Side-chain requirements of a minibinder against a HipA domain

The surface covered by this binder was a largely helical patch on a HipA N-terminal subdomain 1 domain-containing protein from Gammaproteobacteria. It presented a tryptophan and two leucines among polar and charged side chains. All structures and binding effects described here were computed, and none was measured.

Target sequence: MSEVLAVANVFMSGQLAGQLTRCKTTYTFQYDKDYISNKGIPLSYSLPLQHQTFSNDALFPYFTGLLSEGWLLDLQSKTQHIDKNDAFTLLVKNGHDLAGAITIELSNLPEKIR

Starting minibinder, 91 residues: SDDDEGETEEYLARKLKISVPYFKPYKEDSLEIAREGIPGYTENDERAIRKFDKLERLTKKFLKKKKFSKRDKRIANRAYREFMREVRKLN

Modelled complex:
């Protein structure tokens, strides 16, 4: 399980908090090291500040909870041509319309490839 | 009735204000496809656009009012349900 399909940058109040990565069968999240060093606010009780990468077979509940619901989810799905079950793509496509201080942007390349 | 407590004027106004900007680009793209004769404009699109046009007119009237009557809320709710019914049929 090593093929990366997409990487998204996650910002808390404009500061890079970490990267959410979609792989073929898993998702990973890793806090940015500077975010940890600056004692940033953890995104969630379930995502405590740590250097180790989080891994999960499904999109982490914290991120799923940022999705729109009901009528707005349906509207986004239909007008953006994104399957309602493709939560990651919906999240990234609408990443500047999320609740709270979180924004999410699709990344072109992993940082270490540069 | 209990219906009056389930959906407030504020919540309904929010749904209308959000829905218009989300759908308007879709409408414009669909009509451009139709004008250019490109395949992809369907009867489903046409019905959704008709419901959207009604919704957009009601939303504009809604923005001019400070308070909705019970009748205004019923009309807007019905228009919204009909619009979303057509949206959910789109591909």
């Amino acid at each position: 399980m090593s093929e990366v399909l997409a990487v998204a940058n996650v910002f808390m109040s404009g500061q890079l908090a970490g990267q959410l990565t979609r792989c073929k069968t898993t998702y990973t999240f890793q806090y940015d090291k500077d975010y940890i060093s600056n004692k940033g606010i953890p995104l969630s009780y379930s995502l405590p500040l740590q250097h180790q990468t989080f891994s999960n077979d499904a999109l982490f509940p914290y991120f799923t909870g940022l999705l729109s619901e009901g009528w707005l989810l349906d509207l986004q799905s239909k007008t953006q041509h994104i399957d309602k079950n493709d939560a990651f793509t919906l999240l990234v496509k609408n990443g500047h319309d999320l609740a709270g201080a979180i924004t999410i942007e699709l990344s072109n390349l992993p940082e270490k490839i540069r | 009735s209990d219906d009056d407590e389930g959906e407030t004027e504020e919540y309904l106004a929010r749904k209308l204000k959000i829905s218009v900007p989300y759908f308007k680009p879709y409408k414009e793209d669909s009509l451009e496809i139709a004008r250019e004769g490109i395949p992809g404009y369907t009867e489903n699109d046409e019905r959704a656009i008709r419901k959207f046009d009604k919704l957009e007119r009601l939303t504009k009237k809604f923005l001019k009012k400070k308070k909705f009557s019970k009748r205004d809320k019923r009309i807007a709710n019905r228009a919204y349900r009909e619009f979303m019914r057509e949206v959910r049929k789109l591909n």

The binder met this patch with two helices. From helix 2, Y11, K15 and I18 contacted target W71, with I18 also reaching L72. Binder Y22 lay against target L72, L75 and Q76 and hydrogen-bonded to Q76 and D97, while binder Y26 covered target T79 and H81. From helix 4, Y80 and M84 met target W71, F83 met L75, V87 met K78, and R88 formed a salt bridge with D74. Each mutant was built on, and compared with, the best design so far, called the incumbent.

Mutant 1. K15S was predicted to diminish binding. The helix 2 lysine had rested against target W71, and the mutant could not be placed reliably on the target. A lysine's long hydrocarbon stem can cover part of an indole ring, a job for which serine was probably too short.

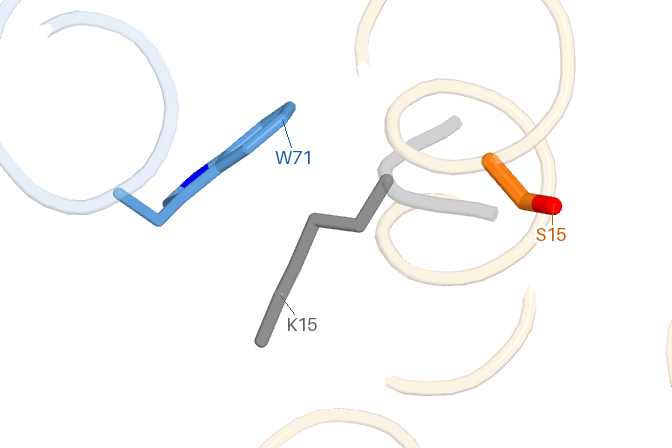
K15S beside target W71, overlaid on the incumbent's pose, with the old side chain gray, the new one orange and the target blue. Dashes in these pictures mark polar contacts in a single prediction; only those that persist from model to model count as bonds in the text.

Mutant 2. With Y22R, computed binding went down. Tyrosine had supplied both a ring against the target's leucines and hydrogen bonds to Q76 and D97. No dependable arrangement emerged for arginine, which can donate hydrogen bonds but presumably could not reproduce that combination of shape and polarity.

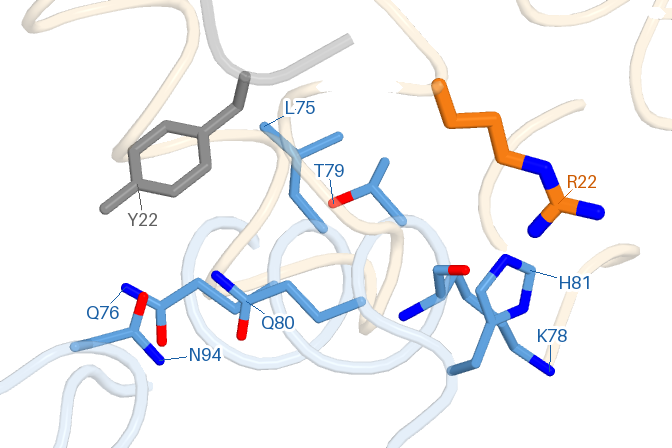
Y22R overlaid on the incumbent's pose, with target residues including L75, Q76 and T79.

Mutant 3. Y26W ranked lower. The tyrosine, further along helix 2, had lain against target T79 and H81. The new contacts were uncertain, but the larger indole may have fitted poorly where a single ring had sat.

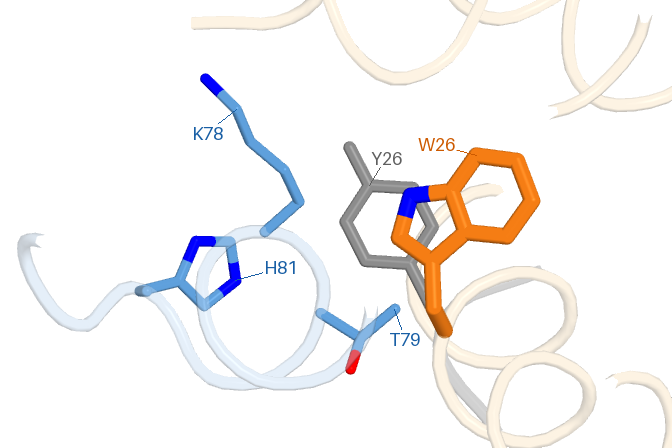
Y26W superimposed on the incumbent's pose near target K78, T79 and H81.

Mutant 4. S19V left computed binding essentially unchanged. Serine on helix 2 had only grazed target W71 and L75, whereas valine settled against both. The added nonpolar contact brought no evident advantage, so the incumbent kept its serine.

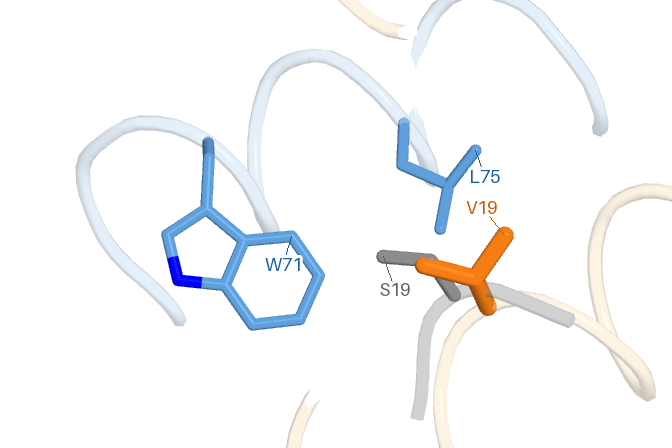
S19V with target W71 and L75.

Mutant 5. The modelled interaction got weaker with S19V/Y80G, and the binding geometry became uncertain. Because S19V alone had been neutral, the loss pointed to Y80G. Glycine removed the ring that had leaned on target W71 and, being flexible, may also have loosened helix 4.

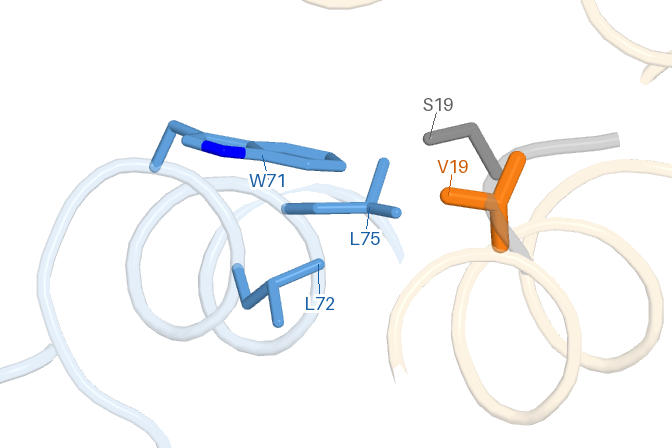
The S19V substitution of S19V/Y80G, with target W71, L72 and L75.

Mutant 6. S19F was predicted to diminish binding. It gave no trustworthy complex to inspect, but the space beside target W71 and L75, which had accepted serine or valine, was plausibly too small for a phenyl ring. The starting design remained the incumbent.

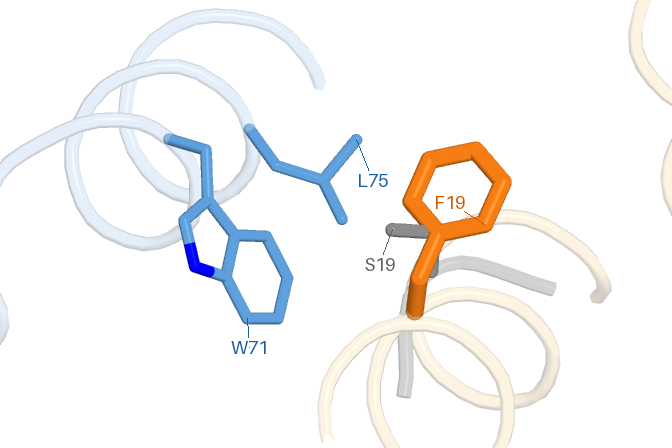
S19F with target W71 and L75.

Mutant 7. I18L/P21K was predicted to boost binding. Leucine kept isoleucine's contacts with target W71 and L72, while lysine formed a salt bridge with target D97 where proline had made no lasting contact. Binder M84 also gained contact with target L75. The charge pairing may have helped, as may replacing proline and a β-branched residue with better helix formers in helix 2. Neither substitution was tested alone, and both were carried forward.

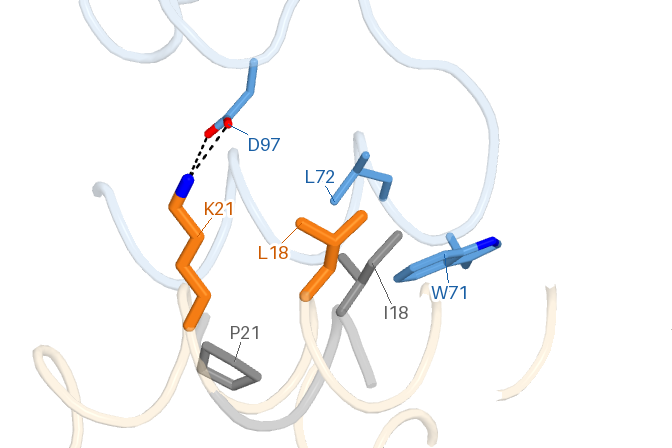
I18L/P21K with target W71, L72 and D97.

Mutant 8. F83I ranked lower than the new incumbent. Phenylalanine had reached from helix 4 to target L75, but isoleucine made no consistent contact, and the backbone hydrogen bond between binder L90 and target K78 also disappeared. Hydrophobic character was apparently insufficient without the ring's reach.

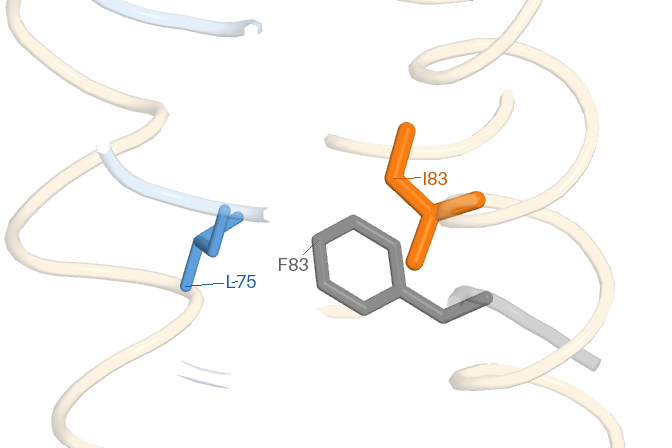
F83I with target L75.

Mutant 9. Computed binding went down sharply with S19Q/L90F. Binder S19 had skimmed target W71 and L75, and L90, in the terminal loop, had made the backbone hydrogen bond with target K78. Glutamine may have crowded a nonpolar spot, or phenylalanine may have disturbed the loop. With no reliable structure and neither substitution tried alone, the cause stayed open.

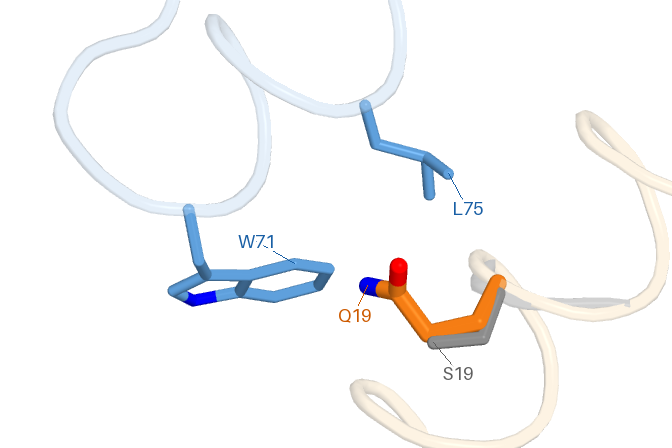
The S19Q substitution of S19Q/L90F, overlaid on the incumbent's pose beside target W71 and L75.

Mutant 10. Y11G made the modelled interaction stronger. The helix 2 tyrosine had hydrogen-bonded to target W71, and glycine put no persistent contact in its place. The contacts did not explain the gain, although that hydrogen bond was evidently dispensable. Y11G joined I18L/P21K in the incumbent.

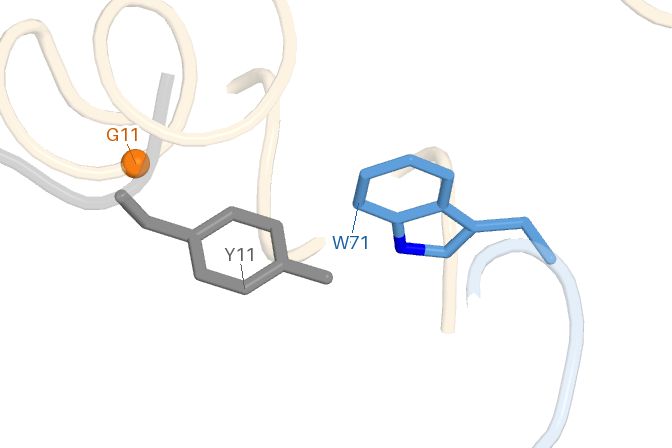
Y11G with target W71.

Mutant 11. Y22W ranked far lower. The mutant had no well-defined placement, so its contacts could not be compared with tyrosine's. Tryptophan remained aromatic, but it is bulkier and lacks the hydroxyl, and so probably suited neither the space by target L72 and L75 nor the hydrogen-bond geometry at Q76 and D97.

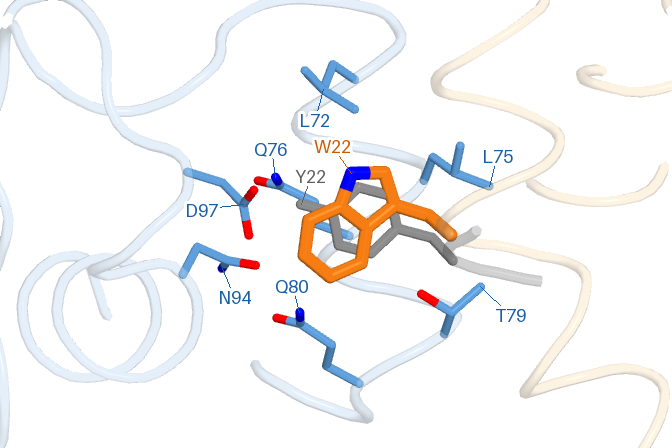
Y22W among target residues including L72, L75, Q76 and D97.

Mutant 12. S19Y/F23Q was predicted to diminish binding greatly, and no credible complex emerged. Tyrosine put a large ring beside target W71 and L75, as the lower-ranked S19F had, while glutamine removed a helix 2 ring that had touched target T79. Either change, or both, could have been responsible.

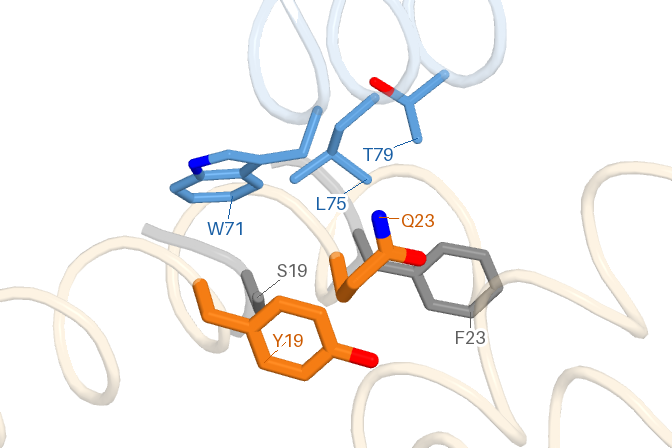
S19Y/F23Q laid over the incumbent's pose, with target W71, L75 and T79.

Mutant 13. With Y22S, the modelled interaction got much weaker. Serine touched only target L75, giving up L72 and the hydrogen bonds to Q76 and D97. Binder R14 gained a hydrogen bond to the backbone of target D97, and binder L18 and K21 pressed against that residue, but L18 and M84 both lost target W71. Removing the ring seemed to have shifted the wider interface.

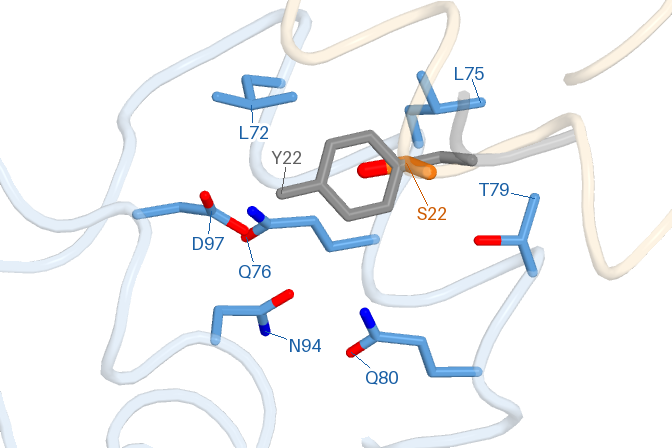
Y22S with nearby target residues including L72, L75, Q76 and D97.

Mutant 14. Y22H sent computed binding steeply down. Histidine still lay against target L75 and Q76, but it lost L72 and the hydrogen bonds to Q76 and D97. Its smaller, more polar ring probably could not span the site as tyrosine had.

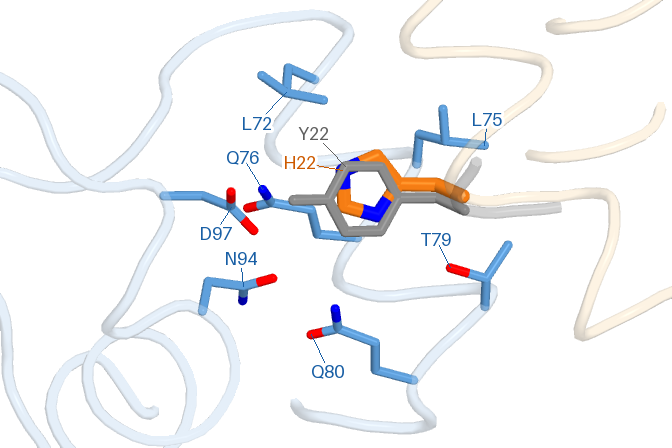
Y22H and the surrounding target residues, including L72, L75, Q76 and D97.

Mutant 15. Y80F ranked higher and was carried forward. Phenylalanine preserved the contact with target W71, and binder F23 gained one with target L75. Taken with the earlier glycine result, this suggested that the ring was the useful part at position 80, and that the hydroxyl was a liability in these nonpolar surroundings.

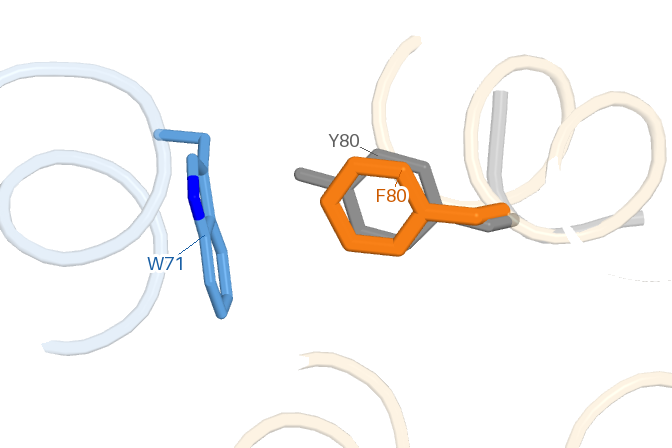
Y80F with target W71.

Mutant 16. Y22E was predicted to diminish binding severely. Glutamate contacted target L75, Q76 and T79, and hydrogen-bonded to T79 and Q80 instead of Q76 and D97. Binder L18 lost target L72, and binder Y26 lost target H81. The new hydrogen bonds apparently could not replace tyrosine's interactions, and a negative charge near target D97 may have added repulsion.

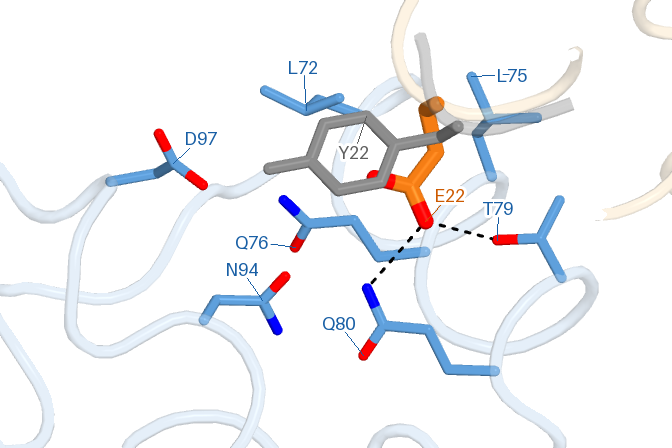
Y22E with target residues including L75, Q76, T79, Q80 and D97.

The best design overall carried Y11G/I18L/P21K/Y80F. It ranked far higher than the start, and its interface was predicted with confidence.

Final sequence: SDDDEGETEEGLARKLKLSVKYFKPYKEDSLEIAREGIPGYTENDERAIRKFDKLERLTKKFLKKKKFSKRDKRIANRAFREFMREVRKLN

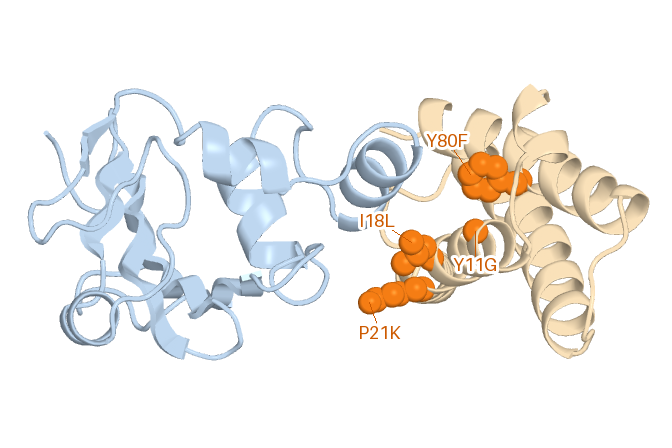
The whole final complex, with the target pale blue, the binder pale orange and Y11G/I18L/P21K/Y80F marked by orange spheres.

The predictions favored a binder that surrounded target W71, L72 and L75 with nonpolar surface. Helix 2 supplied K15, L18 and F23, and helix 4 supplied F80, F83, M84 and V87. Phenylalanine was preferred to tyrosine at binder position 80 and to isoleucine at 83. The clearest requirement was tyrosine at 22, which combined ring packing with hydrogen bonds to target Q76 and D97 and outranked all five replacements. Around this core, binder Y26 covered target T79 and H81, the positive K21 and R88 paired with target D97 and D74, and binder L90 made a backbone hydrogen bond with target K78.

On the binder, the predictions argued against shortening K15 to serine, enlarging Y26 to tryptophan or removing the ring at 80. They favored a small residue such as serine or valine at 19, where every mutant carrying something larger ranked lower, and glycine over tyrosine at 11, even at the cost of a hydrogen bond.